# Reshaping a minibinder for an Imm50 family immunity protein

The starting design was a 68-residue minibinder that laid two of its strands against strands of its target, an Imm50 family immunity protein from Streptomyces. Every structure and binding outcome described here came from computational prediction, and none was measured.

Target sequence: MWVELLSNPAGITSVYGGTVPPLEGVHIHEVTLSREGPLLKVRLDLPEYPAKAPKKWMTQGCDTVQIEISLGGVRDVTVFGFGTDPIADIILTRTDSIKVEVVSSQVRIQATADSAFVSSISAYQGGRQDEF

Starting binder: QALYDYFELDDHHVHISIEDGELRLRATDLDDPKANILDIRLEFDPRLGIATVTIIDKDGDRYVFELQ

In silico complex, binder last:
């Protein structure tokens, strides 16, 4: 489970409990490769909204959880392809280091990192606008 | 903002090319102090049907490439 590889799992597990969704078919908004860190950052919508969402999110009518996953000490980054389809699978594996692969119909991103962490968790009301 | 058939940049362990709407990026070591690139951002906007590559250098200059 990708959460087990995080250096800071408490933020996401406090929102989802033991039912954190997989990173399959996620809607990716942004991928940033930053020299500061160095970091690879992926901002994405999770495929499921939590059953026991924070009260603030419920009061605001949120239906979508967005996170940013940051990969620290990142190196050996490759990107092949590019396109407008935002739907991807994210695969994290650990051996001596963390390997990440982001794969969509149009894009494949690969990198090696020392750590993975969730740097942002937020929610918004997004699905209704997309449906119309 | 411009649609490009070709773009290439090689900057101390970072290589970026865009050719015929296809991005290729390889970055082996990002913290080389001689490198001028700070950020490379890939953005996906399904509402507008565009995807964007933004390169930001250490001087704050931006180079933006869009796909549709």

Binder strand 3 made backbone hydrogen bonds along target residues D76 to G81, while strand 4 did the same along target H29 to R35. The loop between these strands lay beside target R35 and P38, and the binder's L23, L42, F44, A51, V53 and L67 gathered around target F82.

Each step was made from, and compared with, the best design so far, called the working design. Residues belong to the binder unless marked as the target's.

## Strand 3, strand 4 and the loop between them

Step 1 combined L23->M and P33->W. L23 had rested against target V79 and F82, with a backbone hydrogen bond to target G81, while P33 only grazed target R35. The variant was a far poorer predicted binder and could not be placed reliably on the target. Methionine is more flexible than leucine, and tryptophan lacks proline's restraint on the backbone, so either might have contributed.

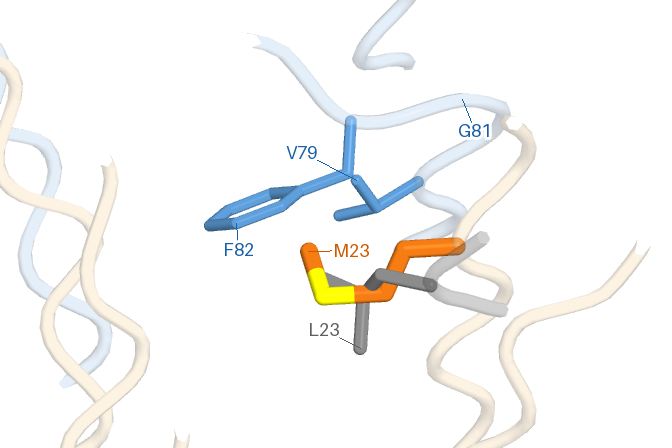
L23->M beside target V79, G81 and F82, with the old side chain gray, the new one orange and target residues blue. Each close-up shows one of several predicted models, with close polar atoms joined by dashes; the discussion ignores those that don't recur across predictions.

In step 2, L30->Q accompanied P33->D. L30 had nestled against target L33, P38 and V74, whereas P33 sat at the fringe of the interface. Predicted affinity decreased sharply, and no dependable binding geometry emerged. A polar glutamine probably suited that hydrophobic patch poorly, though the loss of proline could also have mattered.

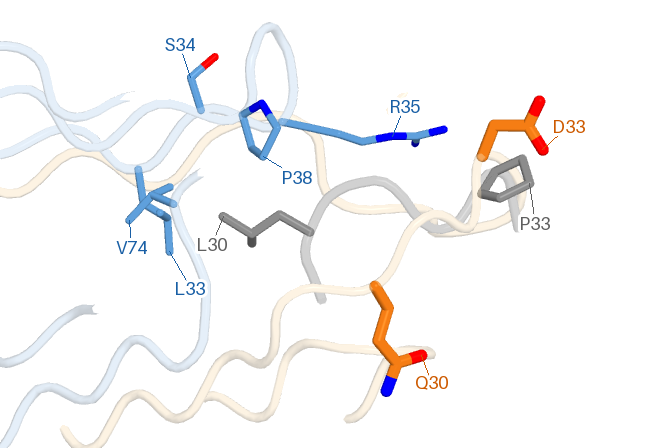
L30->Q and P33->D, overlaid on the earlier pose near target L33, R35, P38 and V74.

Step 3 introduced T28->K and R41->Y. T28 had brushed target R75 and D76, and R41 had leaned on target T32. This pair underperformed in silico. Its placement was uncertain, leaving no contacts to explain the decline.

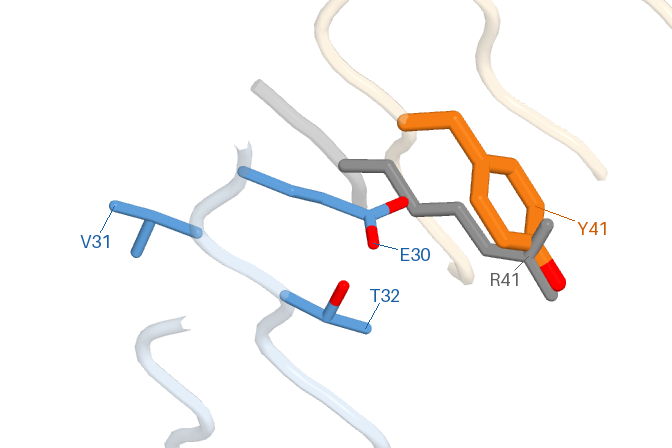
R41->Y, superimposed on the earlier pose beside target E30, V31 and T32.

Step 4 made P33->F alone, replacing the proline that skimmed target R35. The substitution was predicted to be severely damaging, and the binder had no settled position. Since P33 offered so little contact, its value probably lay in shaping the loop. That could also account for part of the losses in steps 1 and 2.

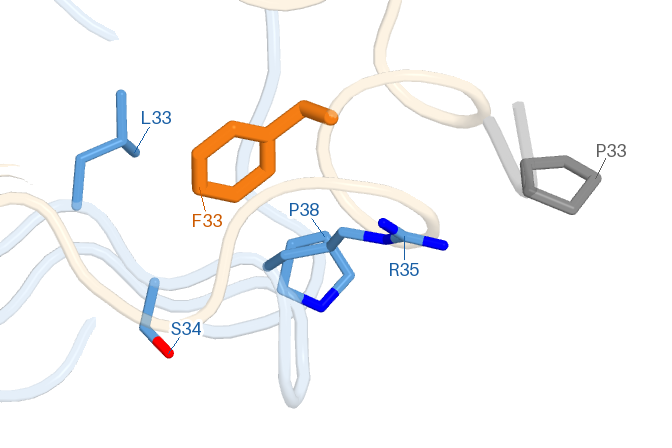
P33->F, overlaid on the earlier pose near target L33, S34, R35 and P38.

Step 5 paired T28->Y, at the light contact with target R75 and D76, with L42->A. L42 had shared a backbone hydrogen bond with target V31 and pressed against target V31 and F82. The modelled interface deteriorated badly, with no trustworthy arrangement remaining. Alanine may have left a hydrophobic cavity, but its effect could not be separated from the tyrosine's.

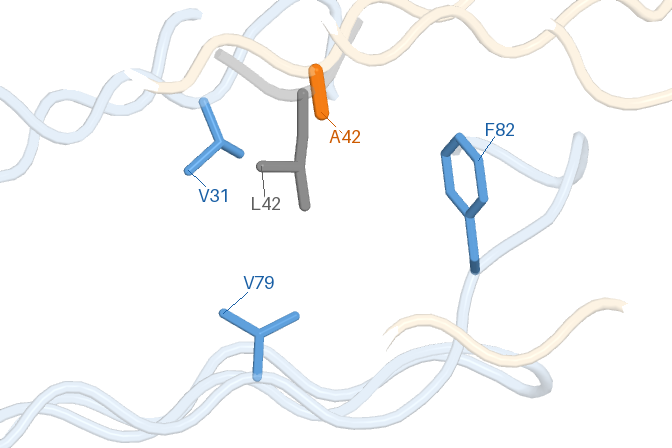
L42->A with target V31, V79 and F82.

L25->K and L42->Y came together in step 6. L25 had met target V79 through both backbone and side chain, much as L42 met target V31. The result was a much poorer predicted binder whose docking was unresolved. Putting a charge and a bulky, hydroxyl-bearing ring among nonpolar groups may have been costly.

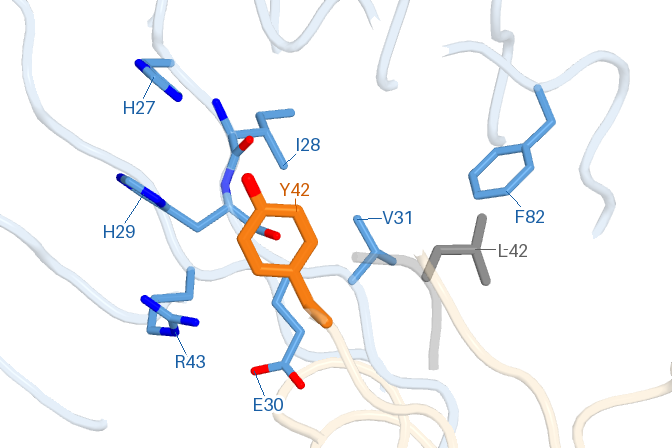
L42->Y, superimposed on the earlier pose near target I28, V31 and F82.

Step 7 made I37->F and L38->M. I37 had scarcely reached target R35, while L38 was hydrogen-bonded to that residue's backbone. The pair was predicted to be tolerated, without clear gain, and was not kept. F37 lay against target R35 and bonded to it through its own backbone; M38 retained the existing bond and touched target E36. L25 also reached target L33, but A35 lost its hydrogen bond to target R35, so the gains and the loss may have offset each other.

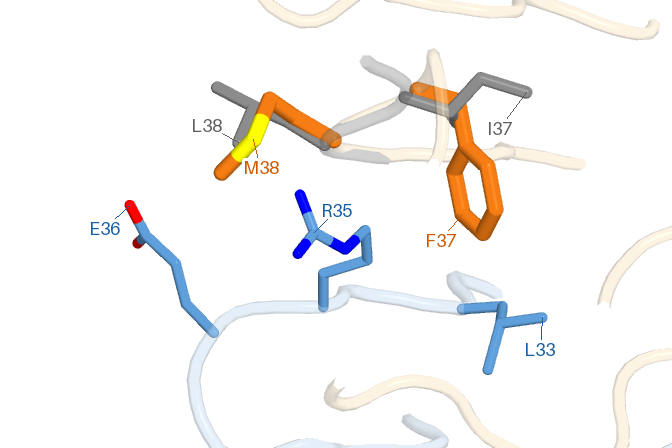
I37->F and L38->M with target L33, R35 and E36.

Step 8 altered strand 3 with L23->Y and A27->R. L23 had contacted target V79, G81 and F82, and A27 had paired with the backbone of target D76 and V77. Predicted affinity decreased steeply, and the complex was poorly defined. Either larger side chain might have crowded the strand pairing.

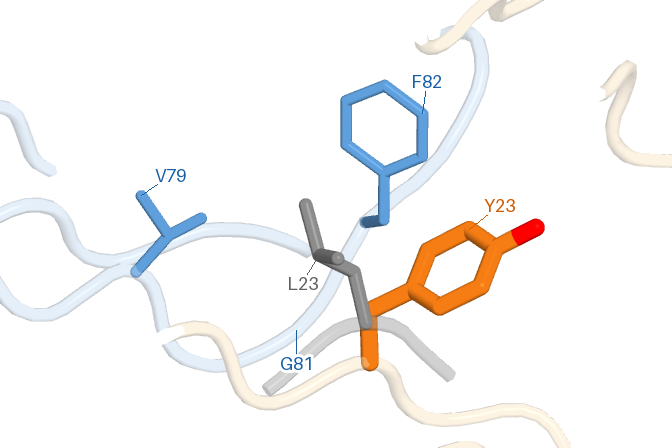
L23->Y with target V79, G81 and F82.

Step 9 brought T28->P and R62->E. T28 had lightly touched target R75 and D76, while R62, on strand 6, had no persistent target contact. The variant was a poorer predicted binder, with no reliable placement. Proline cannot donate a backbone hydrogen bond and may have strained the end of strand 3, although the charge reversal could have acted indirectly.

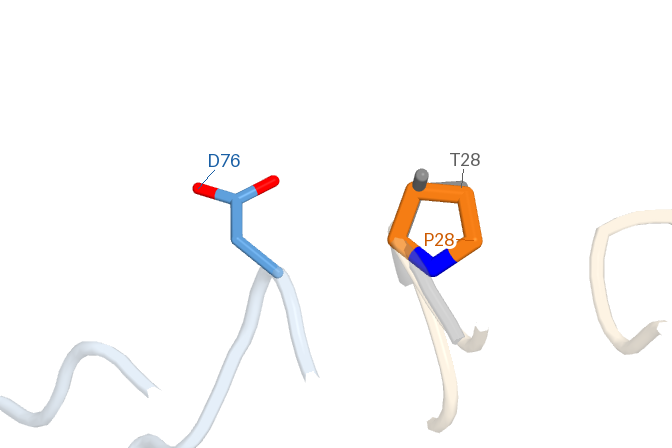
T28->P beside target D76.

## Strand 4 opposite target V31

Step 10 consisted of L42->I, at the contact with target V31 and F82. It underperformed by a wide margin in silico, and no convincing complex formed. Isoleucine matches leucine in size but branches closer to the backbone, suggesting that shape mattered here as well as hydrophobicity.

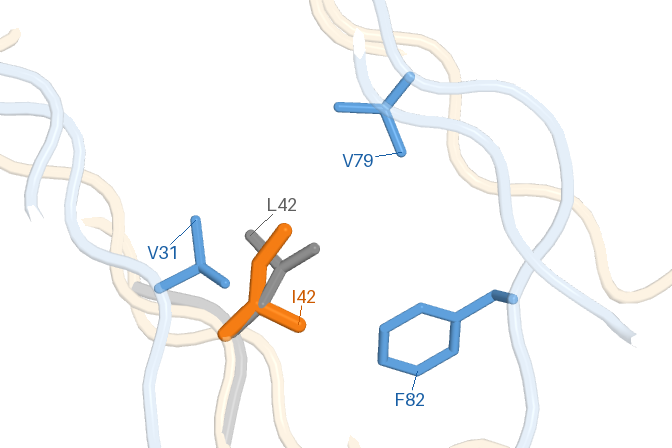
L42->I with target V31, V79 and F82.

Step 11 joined R41->L to L42->W, replacing the residues against target T32 and against target V31 and F82, respectively. The modelled interface deteriorated, though less than in step 10. L41 touched target E30 and T32, and W42 kept the backbone bond while resting on target V31 and V79. Neither W42 nor F44 now touched target F82, so the large ring may have rearranged the hydrophobic cluster. The role of L41 was not isolated.

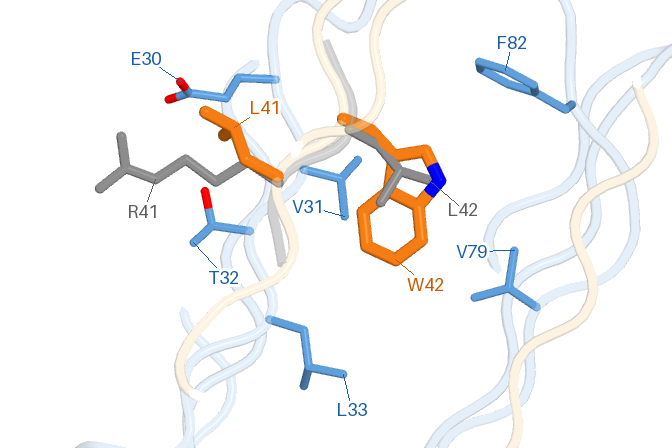
R41->L and L42->W with target E30, V31, T32, V79 and F82.

In step 12, L42->R replaced the same leucine between target V31 and F82. Predicted affinity decreased greatly, and the binder's position became uncertain. This nonpolar site probably offered nothing to compensate for burying a charge.

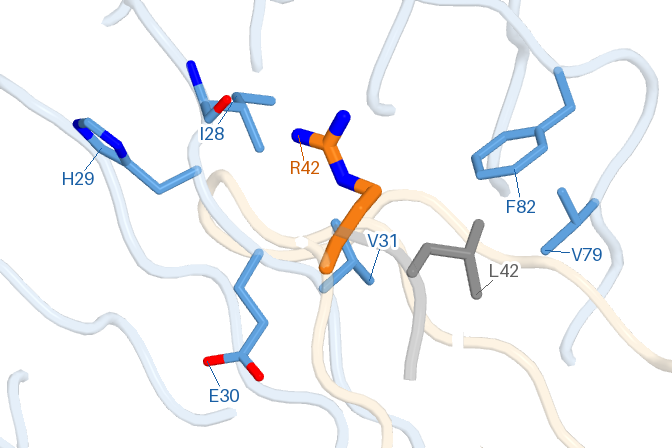
L42->R, overlaid on the earlier pose near target V31, V79 and F82.

Step 13 made L42->K, again at the contact with target V31 and F82. It too was predicted to be highly damaging and yielded no dependable geometry. Lysine presumably paid a similar price for losing its surrounding water. The starting sequence remained the working design.

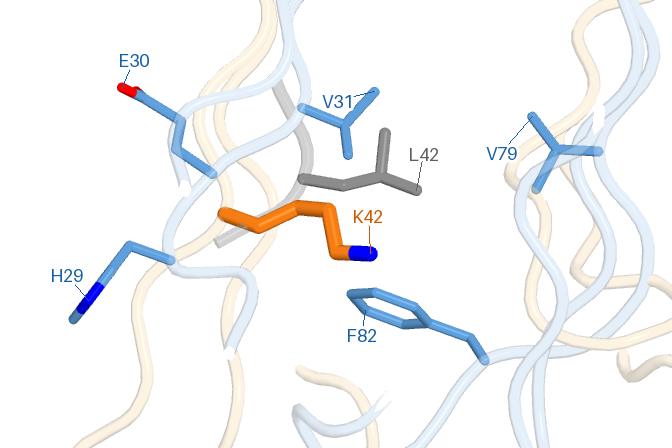
L42->K, superimposed on the earlier pose near target V31, V79 and F82.

## The target loops carrying F82 and R35

Step 14 made L67->K on strand 6, where leucine had leaned against target F82. This was a far better predicted binder and became the working design. K67 still touched target F82 and added a hydrogen bond to its backbone. Lysine probably suited the site because its carbon chain could cover the ring while its amine reached a polar partner.

Elsewhere, D11 gained a salt bridge and a backbone hydrogen bond with target R35, and L25 reached target L33. A35 lost its bond to target R35, and L42 and F44 lost contact with target F82.

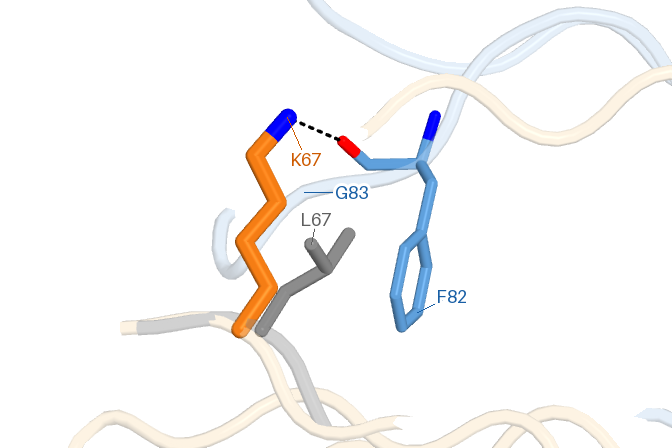
L67->K with target F82 and G83.

Step 15 introduced L30->I. In the working design, L30 touched target L33, R35, P38 and V74, and its backbone bonded to target R35. Predicted affinity was essentially unchanged, so leucine stayed. I30 kept those contacts except target V74 and the hydrogen bond. The backbones of D32 and A35 took over from D11 at target R35, and L25 left target L33. This patch seemed to accept either branched hydrophobic residue.

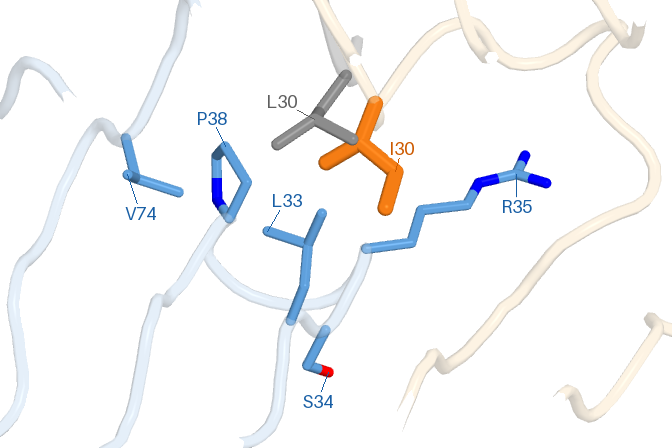
L30->I with target L33, R35, P38 and V74.

Step 16 changed strand 5 with G49->Q and A51->T. G49 had just reached target T84, while A51 sat against target F82, G83 and T84. The modelled interface deteriorated greatly. Q49 remained peripheral, and T51 kept target F82 and bonded to the backbone of target G83, but no longer fitted against target G83 and T84. D11 and I37 lost backbone bonds to target R35, and L25 lost target L33. Small residues may have been needed for a close fit or for the strand's shape.

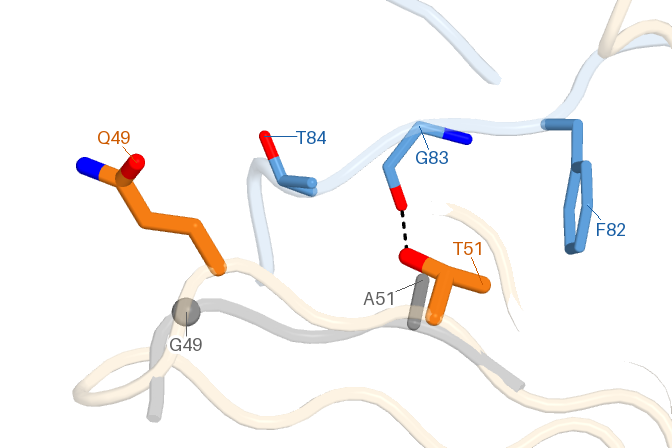
G49->Q and A51->T with target F82, G83 and T84.

Step 17 combined A35->V and L38->S. A35 had rested against target R35, and L38 had bonded to that residue's backbone. The pair outperformed the working design in silico and was kept. V35 made a backbone hydrogen bond to target R35, and S38 preserved the existing one. D11 lost its links to target R35, and L25 its contact with target L33. These shifts did not clearly explain the gain, and neither substitution could be credited alone.

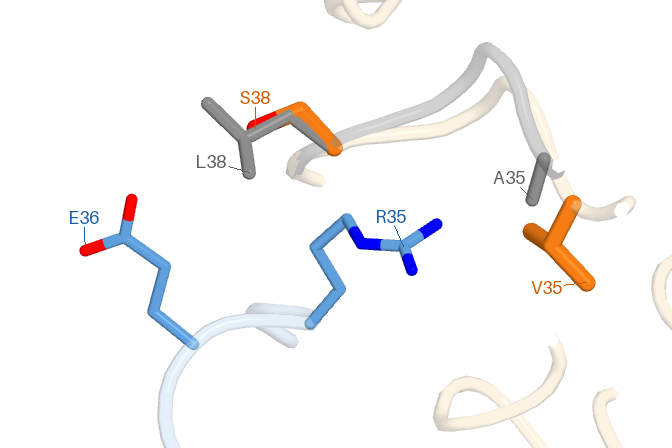
A35->V and L38->S with target R35 and E36.

## The whole interface

The best design carried A35->V, L38->S and L67->K. It was a far better predicted binder than the start, with a confidently modelled interface.

Final binder: QALYDYFELDDHHVHISIEDGELRLRATDLDDPKVNISDIRLEFDPRLGIATVTIIDKDGDRYVFEKQ

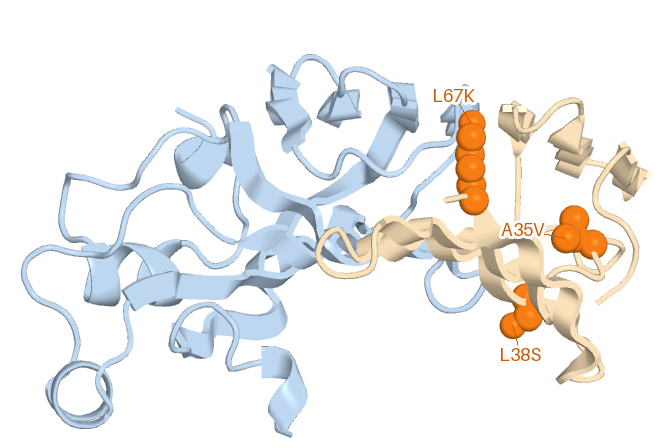
The final complex, with the target pale blue, the binder pale orange and the side chains that differ from the start as orange spheres.

The predictions favored a binder that paired with both target segments, through the backbones of positions 23, 25, 27 and 28 on one side and 38, 40, 42 and 44 on the other. Hydrophobic side chains accompanied that pairing: L23 and L25 by target V79, I40 by target L33, F44 and P46 by target P86, and leucine or isoleucine at 30 by target P38. Position 42 did best with leucine, although only its backbone bond persisted at the final interface.

Around target F82, the predictions favored lysine at 67, offering both nonpolar contact and a hydrogen bond, alongside the compact A51 and V53. Near target R35, they favored keeping P33 and combining V35 with S38. They argued against a positive charge or isoleucine at 42 and, on evidence from paired substitutions only, against polar residues at 25 and 30 or larger ones at 23, 27, 49 and 51.